# Designing a Nanobody Against an L7Ae-Family Domain, Change by Change

The target is a ribosomal protein eL8/eL30/eS12/Gadd45 domain-containing protein from Lactobacillales, and the binder is a nanobody.

Target sequence: MSKYVKYLQLMGLAQRAGKLLSGTEGVMKALRSGQVRLVIAAEDLSESARRNLEAKCQQANVAFMQLATSEEISQALGKKRSVLALTDQGFAKSFLKSKGHTTMQ

Starting nanobody sequence: QVQLVESGGGLVQAGGSLRLSCAASGSSQGFPIFGWYRQAPGKQREVVATSRSTGSTDYADSVKGRFTISRDNDKNTVDLQMNNLKPEDTADYYCRAEAIFDDLVRLYYWGQGTQVTVSS

The two are predicted to dock like this:
């Protein structure tokens, strides 16, 4: 049982609700158009891929989060993916859990 | 939402000093890693200095002995004291923070940047 199970379940829910985009190219396009509320990437991305994605998120003022392996994310989404974006603020808030982040403005 | 705001940039002559400051605002539980990065025109962004909550610090070779990073966990600030500045230090300087939540999740925060120009 993955230690990321609640996050992986939220990914599935967001995808079924039509509130999740996946795949690096699609996420980059959505970042440029201002549709994205949160980017999530696999923890096993290469360092260069992580840096590039992080830079694009910074340019767009979008939060960037890493959790789970590419394999775990792919199983949750039903297709081979390592990068995804949430387009709904409600789902984005659900992922941004911590004492500091549960009071996000 | 956490935001990072840099200050202290400006124009300075070679050999001079500047102190950059970065303040984290919003709700947070702290930041295990704070750091300063820079990007010169036409170059890739590079790490300048990092400060870990464990007390360890790391510096780029090009700034060792001239720059000092320090943090204040009560104020959630990280400062970069830059001494003996050189024209090659001219860049946009960015504050970056990395946090780990639920022991599992990494989040990355960036400031908007502050310009440092070092003239000959």
């Amino acid at each position: 049982m993955s230690k990321y199970v609640k996050y992986l379940q939220l990914m599935g829910l967001a995808q079924r609700a039509g509130k999740l985009l996946s795949g690096t190219e699609g996420v980059m396009k959505a970042l440029r158009s201002g549709q994205v509320r949160l980017v999530i990437a696999a923890e096993d991305l290469s360092e260069s891929a992580r840096r590039n994605l992080e830079a694009k998120c910074q340019q767009a003022n979008v939060a960037f989060m890493q959790l789970a392996t590419s394999e775990e994310i792919s199983q949750a989404l039903g297709k081979k993916r390592s990068v995804l974006a949430l387009t709904d603020q409600g789902f984005a808030k659900s992922f941004l859990k911590s004492k500091g982040h549960t009071t996000m403005q | 939402q956490v935001q990072l705001v840099e200050s202290g940039g400006g124009l300075v002559q070679a050999g001079g000093s500047l102190r950059l400051s970065c303040a984290a605002s919003g709700s947070s539980q702290g930041f295990p890693i704070f750091g300063w990065y820079r990007q010169a025109p036409g170059k890739q962004r590079e790490v300048v200095a990092t400060s870990r909550s464990t007390g360890s610090t790391d510096y780029a070779d090009s700034v060792k002995g001239r720059f000092t990073i320090s943090r204040d966990n009560d104020k959630n600030t990280v400062d970069l004291q830059m001494n003996n500045l050189k024209p090659e230090d001219t860049a946009d300087y960015y504050c970056r923070a990395e946090a780990i939540f639920d022991d599992l999740v990494r989040l990355y925060y960036w400031g908007q940047g502050t310009q440092v120009t070092v003239s000959s």

Residues are numbered sequentially along each chain. Every structure and every effect on binding described here was computed by a structure prediction model, not measured at the bench.

## Trial 1: S27T

S27 sat in CDR1, the first binding loop of the nanobody, and hydrogen-bonded to the target's T103. The change added one methyl group and kept the hydroxyl.

As a result of S27T, predicted affinity increased, and T27 entered the working design. The bond to T103 was gone, and T27 only grazed the target's T102. Elsewhere, the binder's F101 now packed on the target's L96. The extra methyl may have favored this arrangement, but the contacts explain the gain only in part.

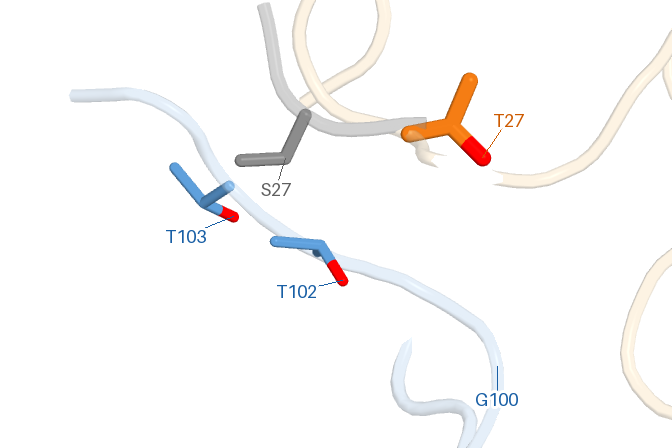
Close-up of S27T near target residues G100, T102 and T103, with the old side chain gray, the new one orange and the target blue. The close-ups each come from a single predicted structure, whose polar contacts are dashed; the text goes by what most predictions agree on, which may be fewer bonds.

## Trial 2: T27D/R106Q/L107R/Y108H

Three of these changes fell in CDR3, the long third loop. There, R106 paired backbone to backbone with the target's Q66, and L107 packed on M65. Y108 packed on R50, E54, F64 and Q66, paired with F64 through the backbone and hydrogen-bonded to Q66. In CDR1, T27 made only light contact with T102.

With T27D/R106Q/L107R/Y108H applied, binding to the target was presumably much reduced, and the working design stayed as it was. The model could not place the variant with confidence, so there were no new contacts to read. One likely contributor was L107R, which put a charge where a greasy side chain had met M65.

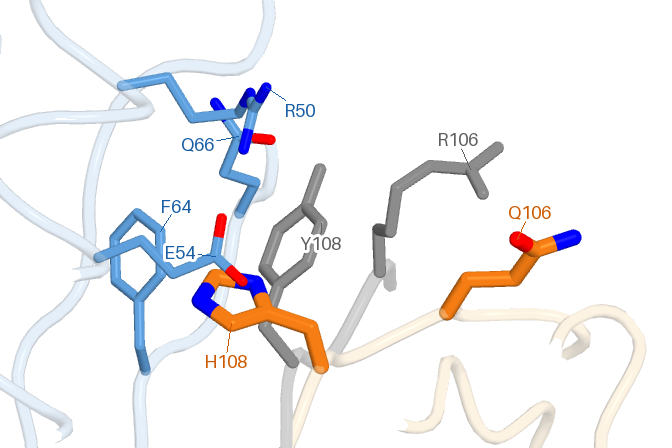
Close-up of Y108H and R106Q, laid onto the earlier design's pose, with target residues R50, E54, F64 and Q66.

## Trial 3: D102Y/L104Y/V105Y/Y108F

All four changes were in CDR3. D102 formed a salt bridge with the target's K6 and a hydrogen bond to Y7. L104 packed on K3 and Y4, and V105 on Y7, M65 and L67. Y108 held the contacts described in trial 2, and phenylalanine would remove only its hydroxyl.

As a variant of the working design, D102Y/L104Y/V105Y/Y108F was predicted to be a far weaker binder of the target, and it was set aside. Again the model gave no trustworthy placement. Losing the negative charge of D102 beside K6 may have contributed, though four changes at once cannot be separated.

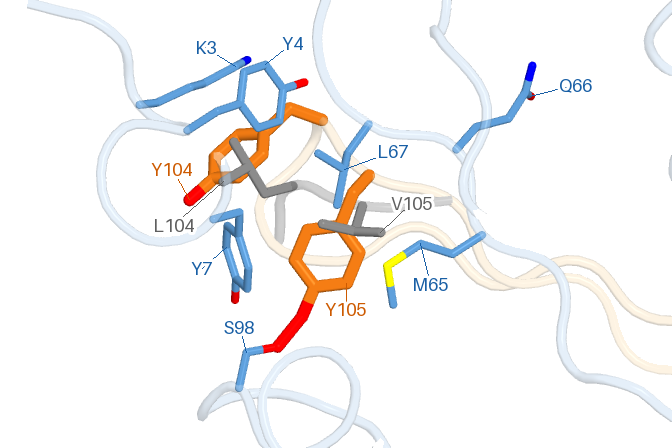
Close-up of V105Y and L104Y with target residues K3, Y4, Y7, M65, Q66, L67 and S98.

## Trial 4: F101W

F101, in CDR3, packed on the target's M65, L96, K97, S98 and H101. Tryptophan offered a larger aromatic side chain.

As a result of F101W, predicted affinity held about level, and the working design kept F101. W101 packed on L96 alone. Both side chains are aromatic and hydrophobic, which may be why one could stand in for the other, but the shorter list of contacts does not itself explain the even result.

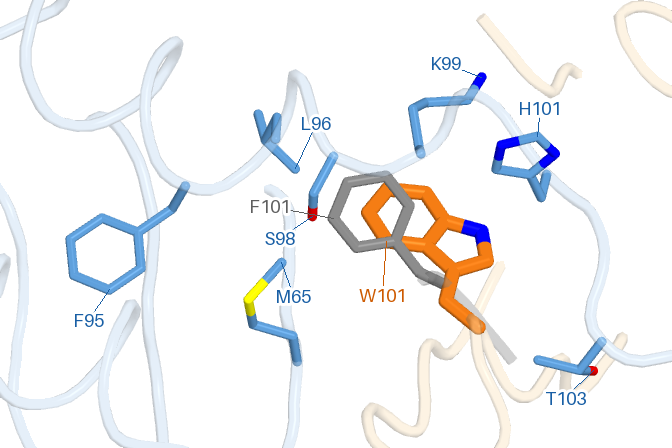
Close-up of F101W with target residues M65, F95, L96, S98, K99, H101 and T103.

## Trial 5: S28T/F101I/L104G

S28, in CDR1, had no lasting contact with the target. F101 made the broad contacts listed in trial 4, and L104 packed on K3 and Y4. Two of the three changes therefore removed bulk from CDR3.

With S28T/F101I/L104G applied, binding to the target was presumably enhanced, and all three changes were carried forward. The new residues touched the target only lightly: T28 at H101, I101 at Y7 and K99, and G104 at K3, Y4 and Q66. Their neighbors gained, however. The backbone of D103 hydrogen-bonded to K3, and V105 now also packed on Y4. The smaller side chains may have made room for these contacts.

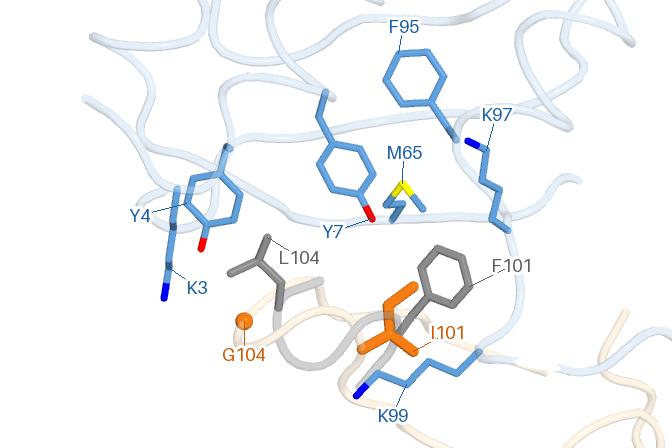
Close-up of F101I and L104G with target residues K3, Y4, Y7, M65, F95, K97 and K99.

## Trial 6: R96K/V105Y/Y108R

R96, at the start of CDR3, formed a salt bridge with the target's E54, although it also lay near the like-charged R50. V105 packed on Y4, Y7, M65 and L67. Y108 packed on R50, E54, F64 and Q66, with hydrogen bonds to the last two.

As a variant of the working design, R96K/V105Y/Y108R was predicted to be a far weaker binder of the target, so none of it was kept. No reliable placement emerged. Lysine preserved the charge at position 96, so a likelier burden was the bulk of tyrosine where the compact V105 had packed.

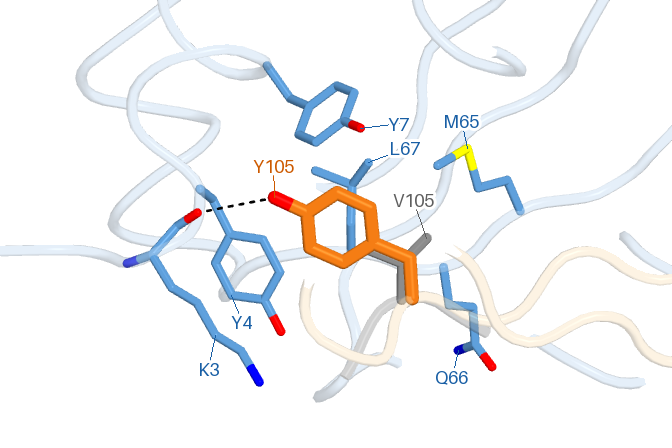
Close-up of V105Y with target residues K3, Y4, Y7, M65, Q66 and L67.

## Trial 7: Q29V/Y108V

Q29, in CDR1, made no lasting contact. Y108 still had its packing, its backbone pairing with F64 and its hydrogen bond to Q66, so valine stood to lose polar contact as well as size.

As a result of Q29V/Y108V, predicted affinity increased, and both valines joined the working design. V108 gave up R50 and Q66 but still packed on E54 and F64 and kept the backbone pairing. V29 lightly met H101 and T102. Nearby, Y94 packed on Q58 and L107 on L96, while R106 came close to the like-charged R50. A small hydrophobic side chain seems to suit the surface beside F64, though the two changes were not tested apart.

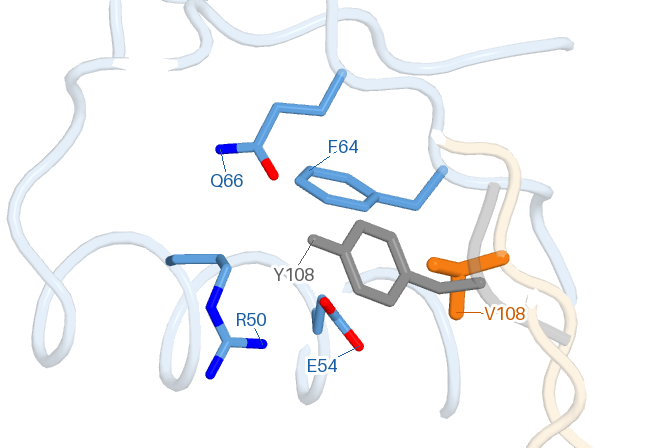
Close-up of Y108V with target residues R50, E54, F64 and Q66.

## Trial 8: R96F/D102I

R96 still held its salt bridge with E54. D102 hydrogen-bonded to Y7 and packed on Y7 and K99. Both changes replaced a charged side chain with a hydrophobic one.

With R96F/D102I applied, binding to the target was presumably much reduced, and the working design was unchanged. The binder shifted on the target. F96 found no lasting contact, and I102 packed on T102. W110 hydrogen-bonded to the backbone of V62 instead of to E54, and the bonds from R45 and the backbone of G111 to Q58 were lost. Phenylalanine cannot replace a salt bridge to E54, which probably weakened the hold on that helix.

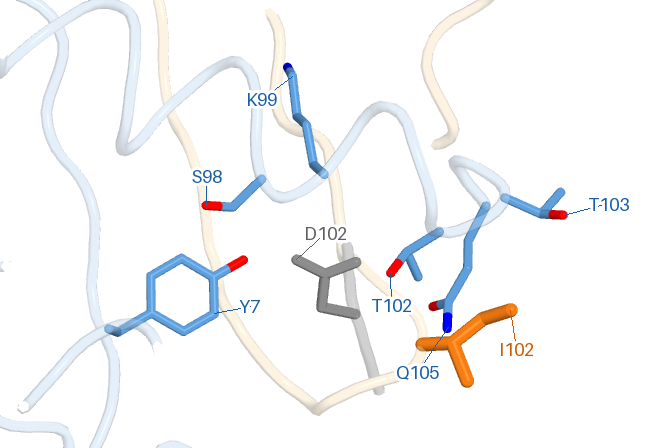
Close-up of D102I with target residues Y7, S98, K99, T102, T103 and Q105.

## Trial 9: T27S/G30I/D103I

T27's side chain now hydrogen-bonded to the backbone of the target's T102. G30, also in CDR1, touched nothing lasting. D103, in CDR3, used its backbone to hydrogen-bond to K3.

As a variant of the working design, T27S/G30I/D103I was predicted to be a weaker binder of the target, and it was dropped. Neither S27 nor I30 made a lasting contact, and I103 only brushed K3 and Y4. The backbone of G104 gained a bond to Y4, but L107 lost H101, Y109 lost A63 and Q112 lost N61. Isoleucine also removed a negative charge beside the positive K3, a plausible part of the cost.

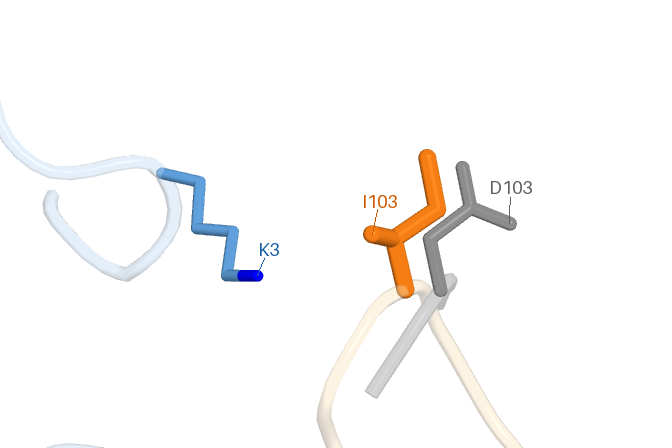
Close-up of D103I with target residue K3.

## Trial 10: T27N/D103E

The same two contacts were at stake: T27 with the backbone of T102, and D103's backbone with K3. This time the acidic charge at 103 was kept, on a longer side chain.

As a result of T27N/D103E, predicted affinity decreased, and the working design kept T27 and D103. E103 packed on K3, and the backbone of G104 bonded to Y4. N27, however, made no lasting contact, and both I101 and L107 lost their packing on H101. Since the charge was retained, the lost contacts around T102 and H101 are the likelier reason.

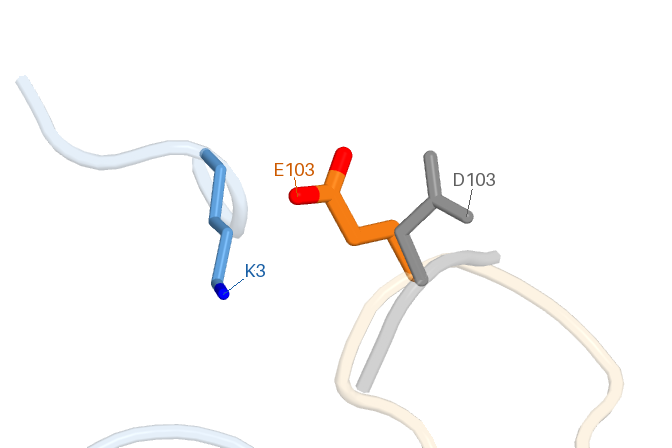
Close-up of D103E with target residue K3.

## Trial 11: D102T/R106F/L107Y

D102 hydrogen-bonded to Y7 and packed on Y7 and K99. R106 paired with Q66 through the backbone and made a further hydrogen bond to it, despite lying near R50. L107 packed on M65, L96 and H101.

With D102T/R106F/L107Y applied, binding to the target was presumably much reduced, and nothing was carried forward. The predicted placement was too uncertain to interpret. Phenylalanine has no polar side-chain group to offer Q66, which may have hurt, but the three changes remain entangled.

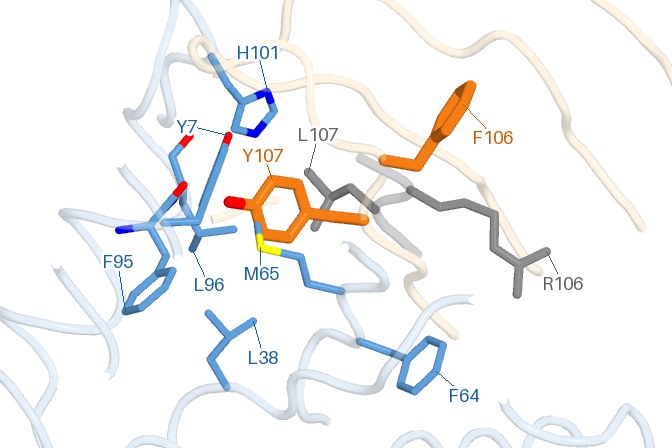
Close-up of R106F and L107Y, laid onto the earlier design's pose, with target residues Y7, L38, F64, M65, F95, L96 and H101.

## Trial 12: I101N/D102Q

I101 packed on the target's H101, and D102 held Y7 and K99 as before. The changes brought in two uncharged polar side chains.

As a variant of the working design, I101N/D102Q was predicted to be a far weaker binder of the target, so I101 and D102 remained. New bonds did form: N101 with Y7 and S98, and D103 with Y7, on which it also packed. Q102 merely skimmed G100 and T102. In exchange, D103's backbone lost K3, and L107 lost both L96 and H101. The added polar contacts probably did not repay the lost hydrophobic packing.

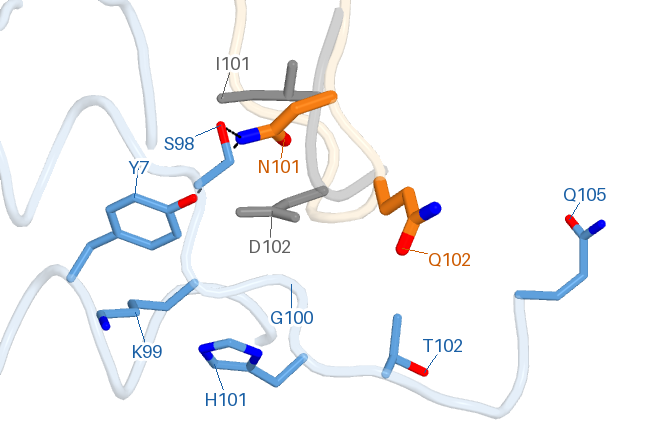
Close-up of D102Q and I101N with target residues Y7, S98, K99, G100, H101, T102 and Q105.

## Trial 13: T54G/A99L/I100Q/R106K

T54, in CDR2, and A99 and I100, in CDR3, had no lasting contact with the target. R106 had its two hydrogen bonds with Q66 and its uneasy closeness to R50.

As a result of T54G/A99L/I100Q/R106K, predicted affinity increased, and all four changes entered the working design. G54, L99 and Q100 still made no lasting contact. K106 kept both bonds to Q66 and packed on it too. I101 gained L96, the backbone of G104 bonded to Y4, and D103 exchanged its backbone bond to K3 for a salt bridge. D102 no longer packed on K99. Lysine preserved the positive charge and polarity at 106, which fits the retained contacts, but credit for the gain cannot be assigned.

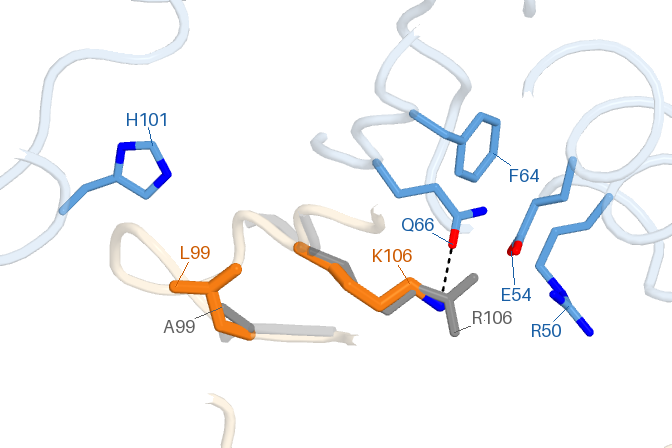
Close-up of R106K and A99L with target residues R50, E54, F64, Q66 and H101.

## Trial 14: V29L/Y109R

V29 now packed on G100 and H101, and Y109, near the end of CDR3, packed on A63.

With V29L/Y109R applied, binding to the target was presumably reduced, and the working design kept V29 and Y109. L29 made only slight contact with T102, while R109 still packed on A63. K106 no longer lay close to R50, which should have been a relief. The contacts explain little here, though arginine did bring a charge that found no partner.

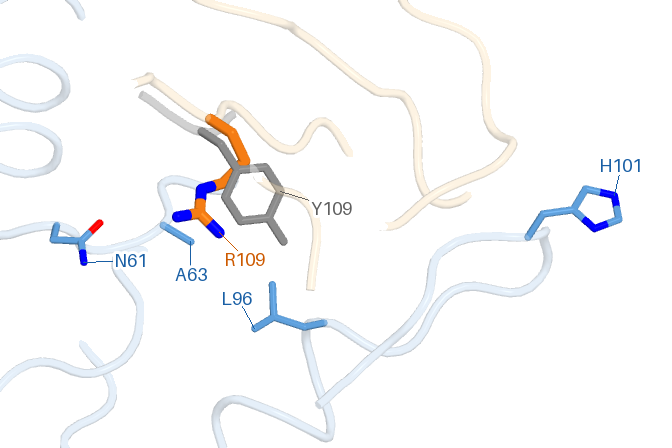
Close-up of Y109R with target residues N61, A63, L96 and H101.

## Trial 15: T27V/D103N

T27 lightly touched H101. D103 packed on K3 and formed a salt bridge with it. Asparagine is close to aspartate in size but carries no charge.

As a variant of the working design, T27V/D103N was predicted to be a weaker binder of the target, and it was not adopted. V27 made no lasting contact, N103 kept only a backbone hydrogen bond to K3, and I101 lost L96. The missing salt bridge is a reasonable suspect.

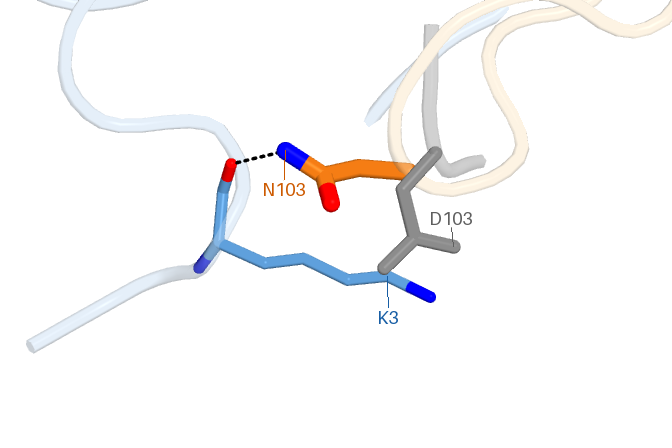
Close-up of D103N with target residue K3.

## Trial 16: V29L

This change repeated half of trial 14 on the same working design. V29 packed on G100 and H101.

As a result of V29L, predicted affinity held about level, and V29 was retained. L29 had no lasting contact, while D102 regained its packing on K99. One hydrophobic side chain seems able to replace the other here. The result also suggests that Y109R accounted for most of the loss in trial 14.

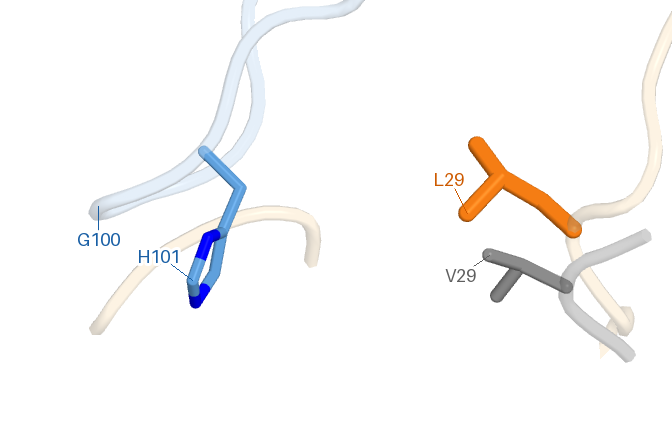
Close-up of V29L with target residues G100 and H101.

## Trial 17: I101L/V105W

I101 packed on L96 and S98, and its backbone hydrogen-bonded to S98. V105 packed on Y4, Y7, M65 and L67.

With I101L/V105W applied, binding to the target was presumably much reduced, and the working design stood. The model again had no confidence in where the variant sat. Leucine differs little from isoleucine in size or polarity, so the much larger tryptophan is the likelier culprit, though it was not tested alone.

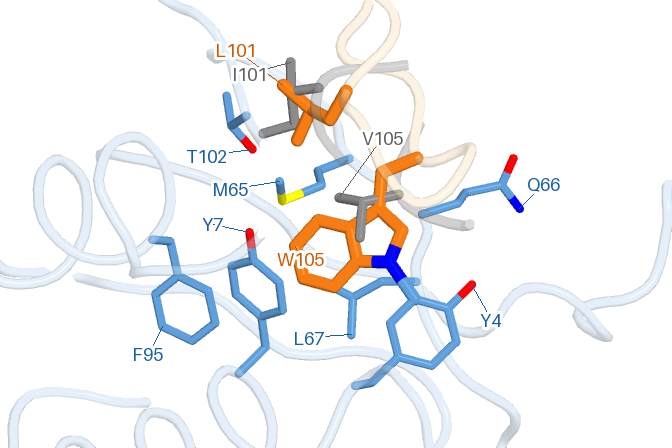
Close-up of V105W and I101L with target residues Y4, Y7, M65, Q66, L67, F95 and T102.

## Trial 18: L107F

L107 packed on M65 and L96. Phenylalanine kept the position hydrophobic but made it larger and aromatic.

As a variant of the working design, L107F was predicted to be a far weaker binder of the target, and L107 stayed. No dependable placement was found. With only one change made, the loss belongs to this substitution, and added bulk is the simplest explanation.

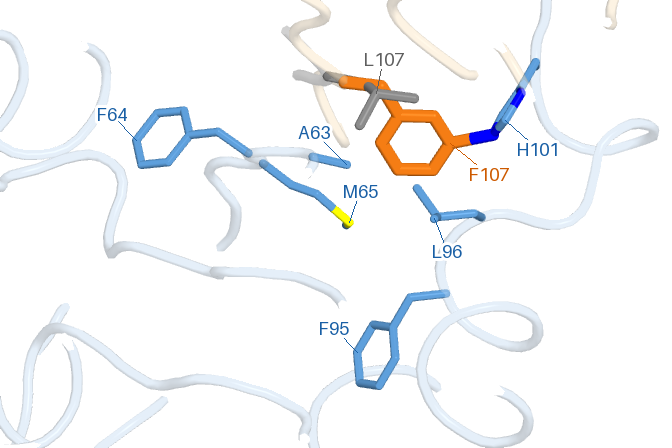
Close-up of L107F with target residues A63, F64, M65, F95, L96 and H101.

## The final design

The best design overall was the one reached in trial 13. It carries S27T, S28T, Q29V, T54G, A99L, I100Q, F101I, L104G, R106K and Y108V, and it is predicted to bind far more strongly than the start.

Final nanobody sequence: QVQLVESGGGLVQAGGSLRLSCAASGTTVGFPIFGWYRQAPGKQREVVATSRSGGSTDYADSVKGRFTISRDNDKNTVDLQMNNLKPEDTADYYCRAELQIDDGVKLVYWGQGTQVTVSS

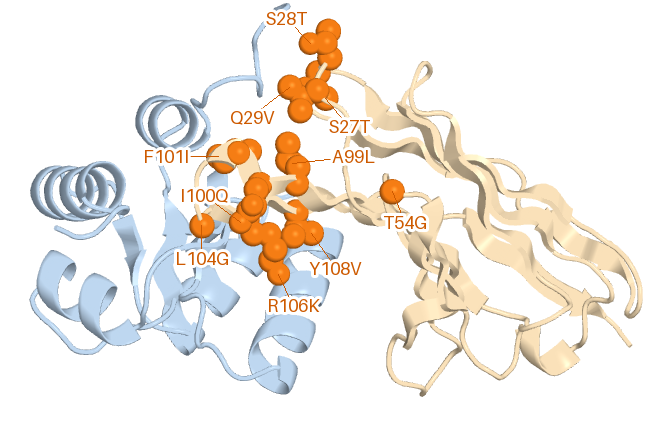
The whole final complex, with the target pale blue, the binder pale orange and the side chains that differ from the start shown as orange spheres.

## What this target wants from a binder

The predictions favor a CDR3 that lays compact hydrophobic side chains against the target's strand around F64 to L67 and the neighboring L96. Position 107 gives the clearest lesson: leucine suits it, and phenylalanine alone was predicted to be very costly. Valine at 105 looks similar, since tyrosine and tryptophan appeared only in variants that fared far worse, but always with other changes. Valine at 108 came in with a gain, and its backbone pairing with F64 did not need the tyrosine. Position 101 is more tolerant: tryptophan matched phenylalanine, and isoleucine arrived with an improvement.

Charge matters at the edges. R96 faces E54, D102 meets Y7, and D103 lies beside K3. Every variant that altered one of them was predicted to be worse, so keeping all three is prudent. None was changed alone, however, and from trial 9 onward each change at 103 came with one at T27. Position 106 favors a positive, polar side chain that can bond to Q66, even with R50 close by.

In CDR1, threonine at 27 was predicted to be better than serine when tested alone, and 29 accepts either valine or leucine. Framework residues R45, Y94, W110, G111 and Q112 support the interface around E54, Q58 and N61. What the predictions advise against is extra bulk at 105 and 107, a charge at 107 or 109, and polar replacements at 101 that give up hydrophobic packing.